# A helical minibinder against cytidine deaminase

A loop phenylalanine of cytidine deaminase, the target, lay at the heart of this site, between an N-terminal helix and a run of charged residues. All structures and binding effects described here were predicted by computation, not measured in a laboratory.

Target sequence: MSNFSNNINVDKHTKSISELINRARQVRKNAYCPYSKFAVGAAVRTASGEIFIGCNIENSCFSPSICAERAAISQAVSAGHKEIVECAVVAYLPNEYVYPCGVCRQTLAEFANASKDIKIYLAKPDEYDDKFFVSSISELLPGIGKLNLN

Starting binder, 94 residues: SEEEEEEEREIYREIKEVGRDLRAEAARFTRLYKEGRKGEVSREELEEALYDLRMLSIAVSYYEQMMPKYREPLERLFKRLDGYKEQLRELLAQ

Predicted complex (target, then binder):
């Protein structure tokens, strides 16, 4: 759906970032987090350009909880997509952005293209906050845990 | 490195395009605010202008991080964009 004005020449990359962050913001509203009250939304874009979303799903035993990023990745892989190119994470902390946890960083890295990094966008939930932080999976996980299985 | 310098020059050109786009549209945003206070502008036109300003703000936020040495002028540009966004949001809240 095109809601873009033709009066401003904004490149496709900017519109792509905005769409991904917005999808993460919207799915965050569905987070199941009664124990922490810490709602997280995530969106991943696959190499095909398709977006998949997830929010955190907490468990009273804590360990079975599913992070928003892994929920989004699970949706993408279940739909047959094995290459992720971008990920947005939306949550709130005062005076800082919320980063993927180490498990989520390792999970994202599994689906990176060998020649391309995964861009990571961190944003606040306020829909009028146009600031965000840019990183990449290689910056957040410089040494990838891998097994060289014959 | 030479490749990093060429990428920085390309991003700098894109930053100048954002500034040019804002300057070219500044009269439009000012007019929309003045006429909108009189009830002479549709909600749709205000929403379209606000959307445009938000896309420019997102581009500036991205470039701030790709080009840290231009952070100060990009922060000033973001603040100018915020001024226009605040004016239009005020009208949309009525």

The binder's second helix laid Ile58, Ser61 and Tyr62 against that phenylalanine, Phe132. Its first helix met the target's N-terminal segment, and its third reached the target loop carrying Asp130 and Lys131. Each round made mutations in the current lead, the best binder up to that point.

## The N-terminal segment and the charged loop

In round 1, with Asp21 to Asn introduced, predicted affinity held steady. The aspartate had only grazed target Ile8 and Asn9, whereas the asparagine hydrogen-bonded to the Asn9 backbone. Binder Arg54 meanwhile lost contact with target Tyr128. The mutation was not kept.

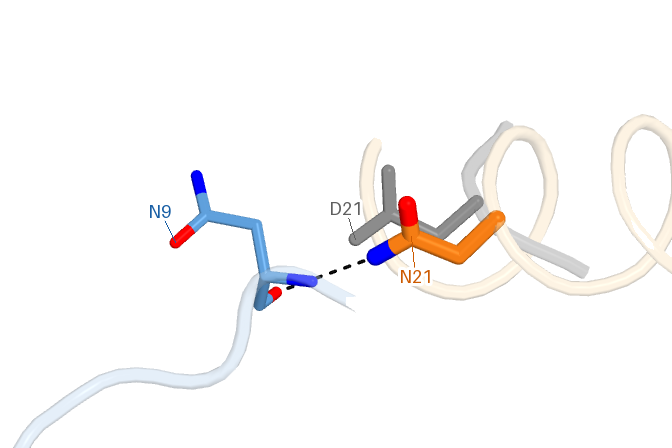
Asp21 to Asn beside target Asn9, with the old side chain gray, the new one orange and the target blue. These views use one predicted model apiece and draw its polar contacts as dashes; a bond that most other predictions lack is treated as absent in the text.

Round 2 tested Leu56 to Met, Gln65 to Ile and Arg89 to His, and the variant was predicted to bind far less strongly. Position 56 lost target Ile8, while His89 still touched target Tyr128. Ile65 preserved the glutamine's packing but could not make its hydrogen bonds to the backbone of target Phe132 and Val134. That was a plausible cost, though no mutation was isolated.

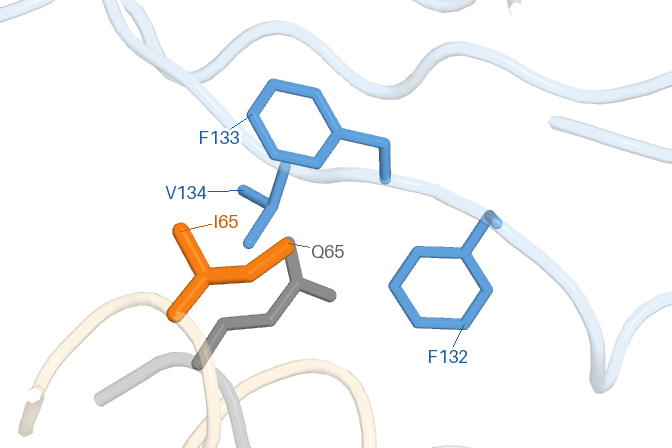
Gln65 to Ile beside target Phe132, Phe133 and Val134.

With Arg54 to Leu and Tyr63 to Phe in round 3, the modelled binder appeared to bind far less tightly. Arg54 had formed a salt bridge with target Asp130 and a hydrogen bond to the Glu127 backbone, while Tyr63 had brushed target Asp11. The variant could not be placed reliably on the target, leaving the cause unresolved.

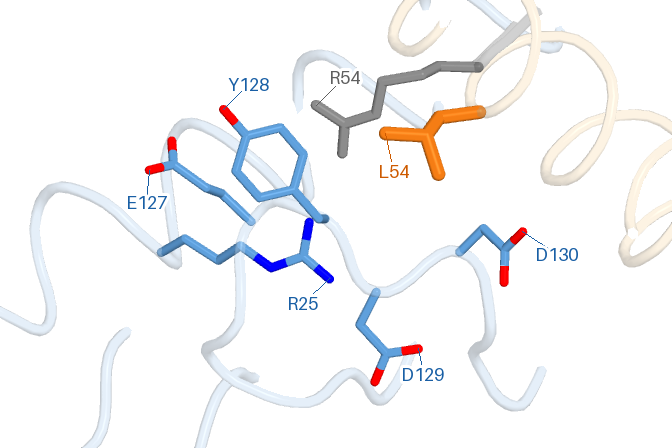
Arg54 to Leu with target Arg25 and Glu127 through Asp130.

Round 4, Asp21 to Met: computed binding stayed level with the current lead. The methionine rested against target Phe4 and Ile8, a reasonable nonpolar match, but contacts elsewhere were reshuffled with no net benefit. The starting design stayed in place.

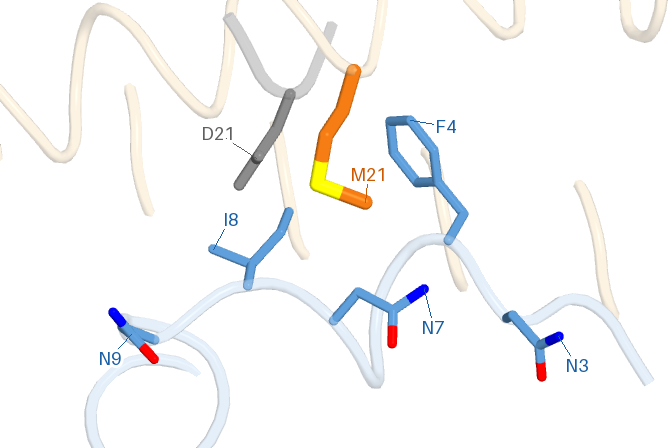
Asp21 to Met near target Phe4, Ile8 and Asn9.

Round 5 paired Asp21 to Asn with Asp52 to Asn, and predicted engagement of the target intensified. The contacts did not explain why: position 21 remained marginal, and position 52 lost its hydrogen bond to target Ser5 and loosened against Ile8. Reduced charge repulsion may have helped, as binder Glu14 also no longer sat near target Asp11. Asn21 alone had been neutral, which pointed to Asn52 or the combination. Both entered the current lead.

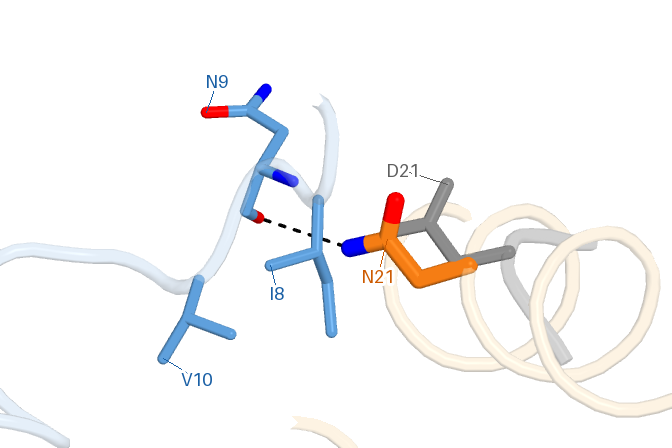
Asp21 to Asn near target Ile8, Asn9 and Val10.

## Along target Asp130 and Phe132

With Tyr51 to Glu and Ser61 to Lys introduced in round 6, predicted affinity fell sharply. Glu51 lacked the tyrosine's contact with target Phe4, and Lys61 touched target Phe132 without the serine's hydrogen bond to its backbone. The binder shifted, and its Arg54 switched from target Asp130 to Asp129. Either lost aromatic packing or crowding by the long lysine could have been responsible.

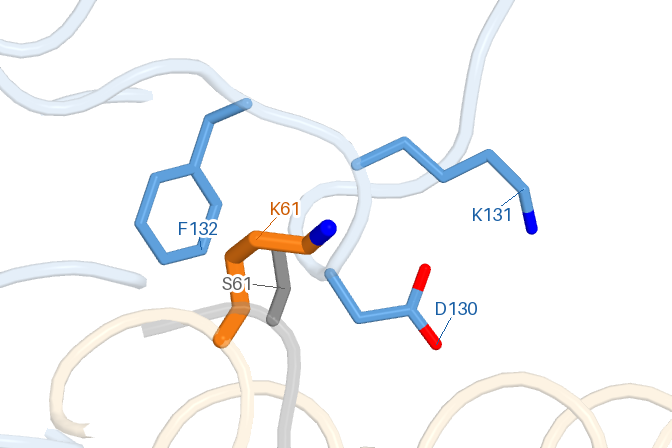
Ser61 to Lys beside target Asp130, Lys131 and Phe132.

Round 7 assessed Arg54 to Gln, and the variant was expected to bind about as strongly as the current lead, which stood. Glutamine gave up the salt bridge to target Asp130 and the hydrogen bond to Glu127, but also removed a positive charge near target Arg25, so the effects may have cancelled. Losing that bridge was therefore unlikely to explain round 3 by itself.

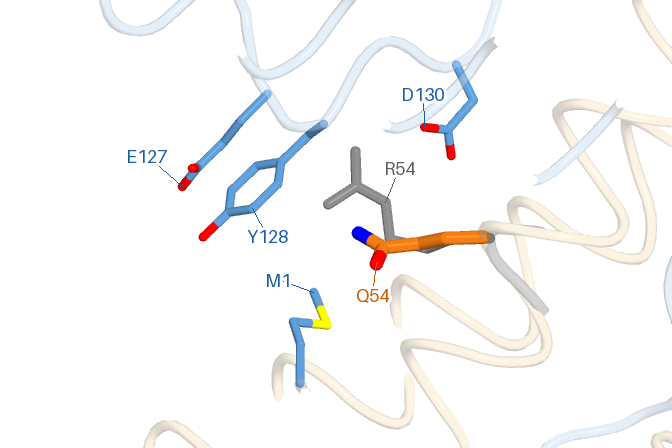
Arg54 to Gln near target Glu127, Tyr128 and Asp130.

With Ser57 to Ala and Glu75 to Leu in round 8, the binder appeared in the prediction to hold on just as tightly. Ala57 sat against target Asp130 as the serine had, suggesting that the hydroxyl added little, and position 75 still only skimmed target Lys131. Neither mutation was retained.

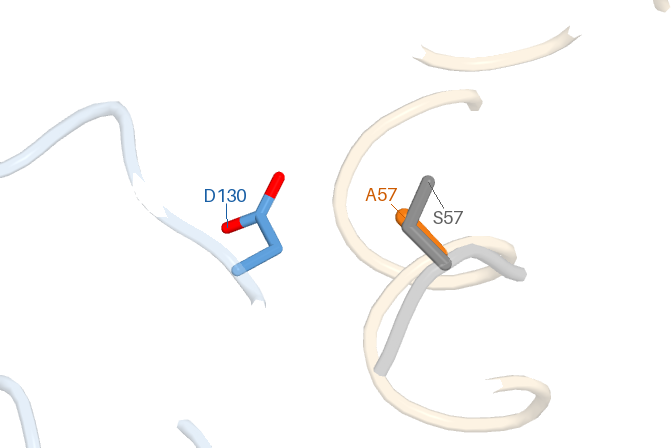
Ser57 to Ala beside target Asp130.

Round 9, Asn52 to Asp with Ser57 to Leu: predicted binding held steady, and the current lead stayed. Asp52 traded a faint contact with target Ile8 for others with Phe4 and Ser5. Leu57 still met target Asp130, while binder Arg54 and Lys85 gained contacts with target Tyr128. Those gains may have offset the restored aspartate, or the charge at position 52 may have mattered little.

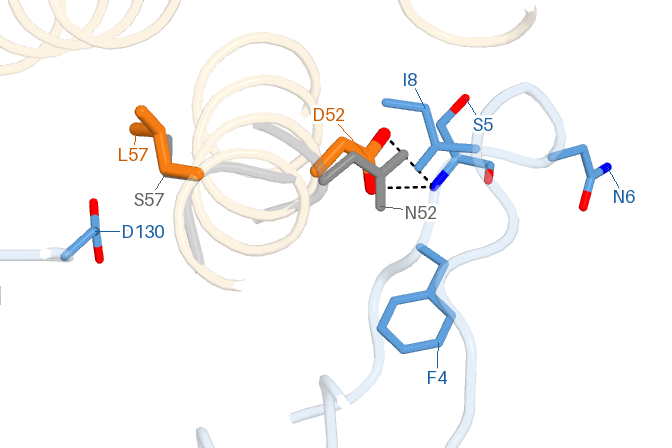
Asn52 to Asp and Ser57 to Leu with target Phe4, Ser5, Ile8 and Asp130.

## The rim of the interface

In round 10, modelled engagement by the Glu4 to Arg variant persisted unchanged. Neither side chain made lasting contact with the target, which probably explained why even a charge reversal went unnoticed. It was set aside.

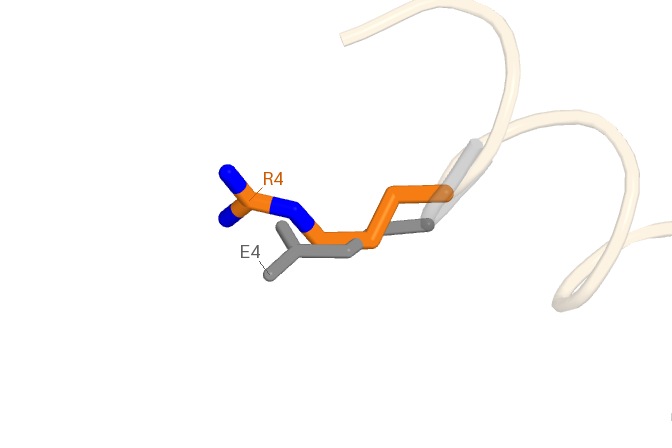
Glu4 to Arg, with no target residue near enough to draw.

With Glu48 to Gln introduced in round 11, computed affinity stayed about the same. The glutamate had only a glancing contact with target Asn6, so there was presumably little to lose when the glutamine made none. This mutation was also left behind.

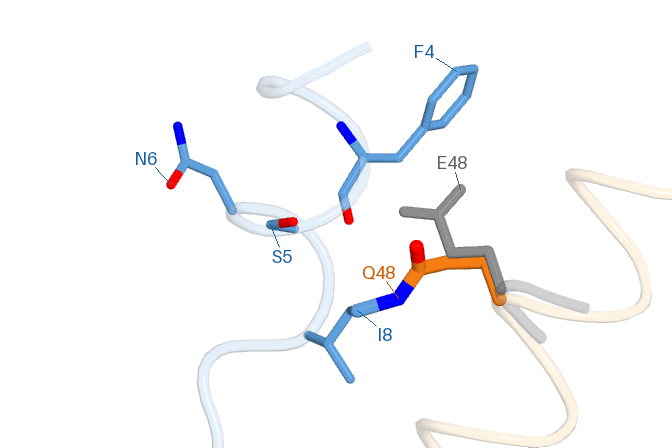
Glu48 to Gln near target Phe4, Ser5 and Asn6.

Round 12 examined Glu25 to Asn, and the variant was predicted to bind more strongly, becoming the current lead. Neither residue consistently touched the target. However, the binder settled differently, bringing its Glu14, Val18 and Arg54 against target Asn7, Phe4 and Tyr128, respectively. The benefit therefore seemed indirect.

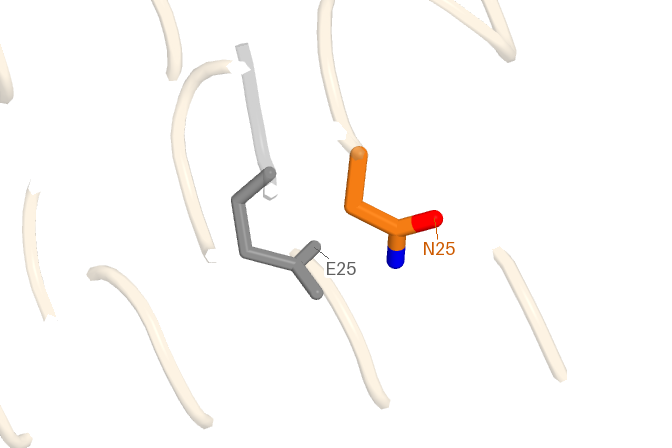
Glu25 to Asn, with the old binder overlaid on the new pose and no target residue within drawing range.

## The central helix and its flanks

With Asn21 to Glu and Ser61 to Thr in round 13, the modelled binder appeared to bind less tightly. Glu21 reached target Phe4, where the asparagine had been free. Thr61 hydrogen-bonded to the backbone of target Asp130 instead of Phe132. The binder moved, losing the new contacts of its Glu14 and Val18 and the hydrogen bond from its Tyr62 to target His13. This round could not separate the two mutations.

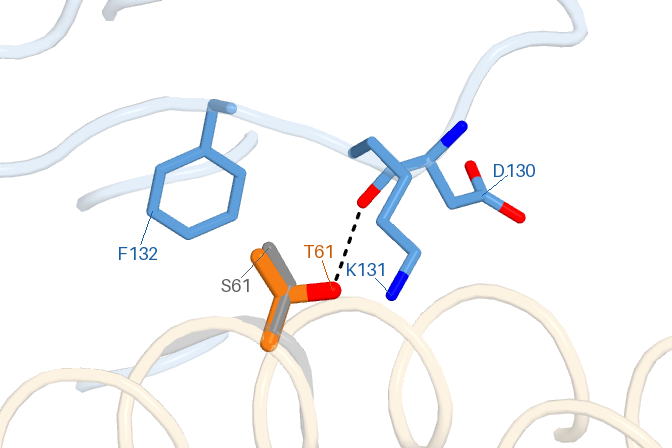
Ser61 to Thr beside target Asp130, Lys131 and Phe132.

Round 14, Ile15 to Val, Glu48 to Ile and Lys85 to Leu: predicted binding deteriorated greatly. The shorter Val15 lost target Ile8, Ile48 lost a slight touch on target Asn3, and Leu85 could not keep the salt bridge to target Asp130. The pose also changed. Lost packing and lost charge pairing were both credible causes.

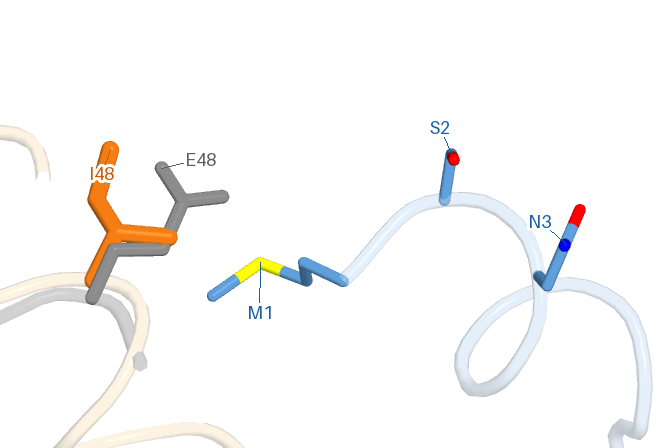
Glu48 to Ile near target Met1, Ser2 and Asn3.

Round 15 combined Phe29 to Tyr, Ser61 to Thr and Asp82 to Glu, and computed engagement intensified. Thr61 again moved the hydrogen bond to the target's Asp130 backbone, position 29 stayed off the target, and Glu82 brought a like charge near Asp130, normally a liability. Elsewhere, binder Glu14 gained a hydrogen bond to the target's Asn7 backbone, and binder Ile58 exchanged target Asp130 for Ile17. All three mutations entered the current lead, though none could be credited alone. Thr61 had now accompanied both a loss and a gain.

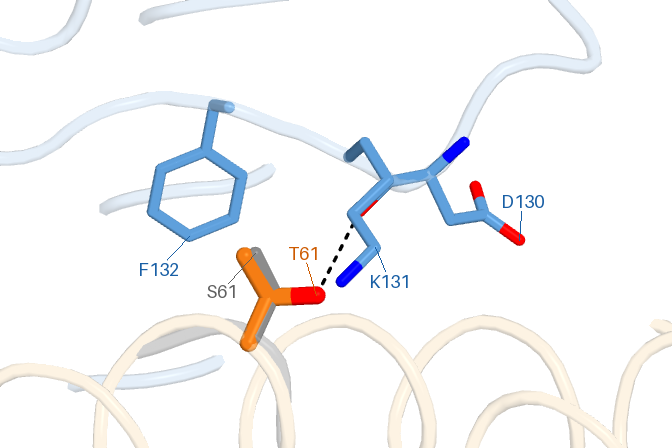
Ser61 to Thr with target Asp130 through Phe132.

With Ala59 to Pro, Thr61 to Arg and Arg89 to Glu introduced in round 16, predicted affinity fell steeply. As the binder shifted, position 59 left target Phe4 and Thr14 for Val10, Arg61 bonded to the backbone of target Phe132 rather than Asp130, and Glu89 lost target Tyr128. Proline lacks the backbone amide hydrogen that helices rely on, so it may have distorted the central helix, although the other mutations could also have contributed.

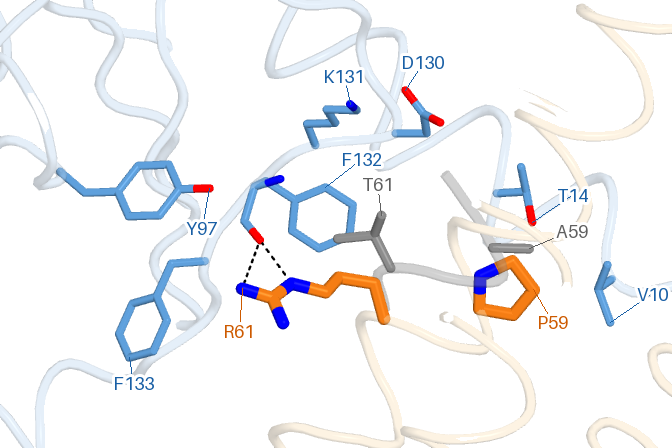
Thr61 to Arg and Ala59 to Pro with target Val10, Thr14, Asp130 and Phe132.

Round 17 tested Tyr62 to Phe, and the variant was predicted to bind far less strongly than the current lead. The ring still lay against target His13, Ile17, Phe132 and Val134, but the hydrogen bond to His13 and the contact with target Tyr121 vanished. The binder shifted, and its Glu14, Leu56 and Gln65 also lost interactions. Since only a hydroxyl had been removed, that group probably helped to hold the wider interface in register.

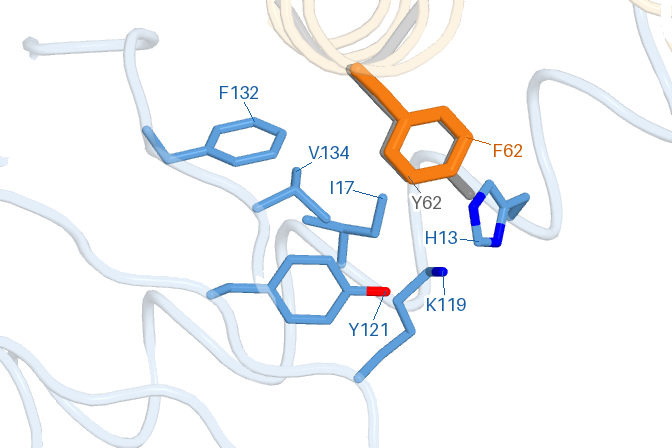
Tyr62 to Phe among target His13, Ile17, Tyr121, Phe132 and Val134.

## The whole interface

The best design came from round 15 and was predicted to bind far better than the start. It carried Asp21 to Asn, Glu25 to Asn, Phe29 to Tyr, Asp52 to Asn, Ser61 to Thr and Asp82 to Glu.

Final binder: SEEEEEEEREIYREIKEVGRNLRANAARYTRLYKEGRKGEVSREELEEALYNLRMLSIAVTYYEQMMPKYREPLERLFKRLEGYKEQLRELLAQ

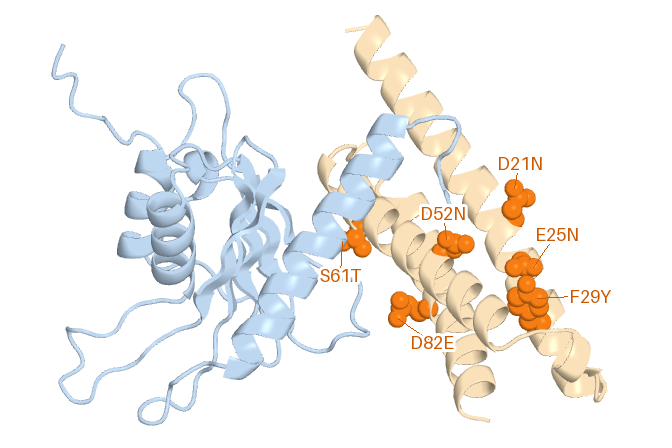
The final complex, with the target pale blue, the binder pale orange and side chains that differ from the start as orange spheres.

The predictions favored a central binder helix with nonpolar Met55, Ile58 and Ala59 against the target's N-terminal helix. The clearest requirement was tyrosine at binder position 62, with its ring on target Phe132 and its hydroxyl bonded to His13. Combined mutations suggested, less firmly, keeping the binder's Gln65 and a small hydroxyl residue at 61 to bond to the target backbone, Lys85 to pair with target Asp130, and Ile15 and Leu56 to cover target Phe4.

At the binder's rim, the predictions favored neutral asparagine over an acid at 25, and at 21 and 52 when changed together, while positions 54 and 57 tolerated some substitution. They argued most directly against removing the Tyr62 hydroxyl, and more tentatively against long, positively charged side chains at 61, proline at 59, and nonpolar replacements at 65 or 85.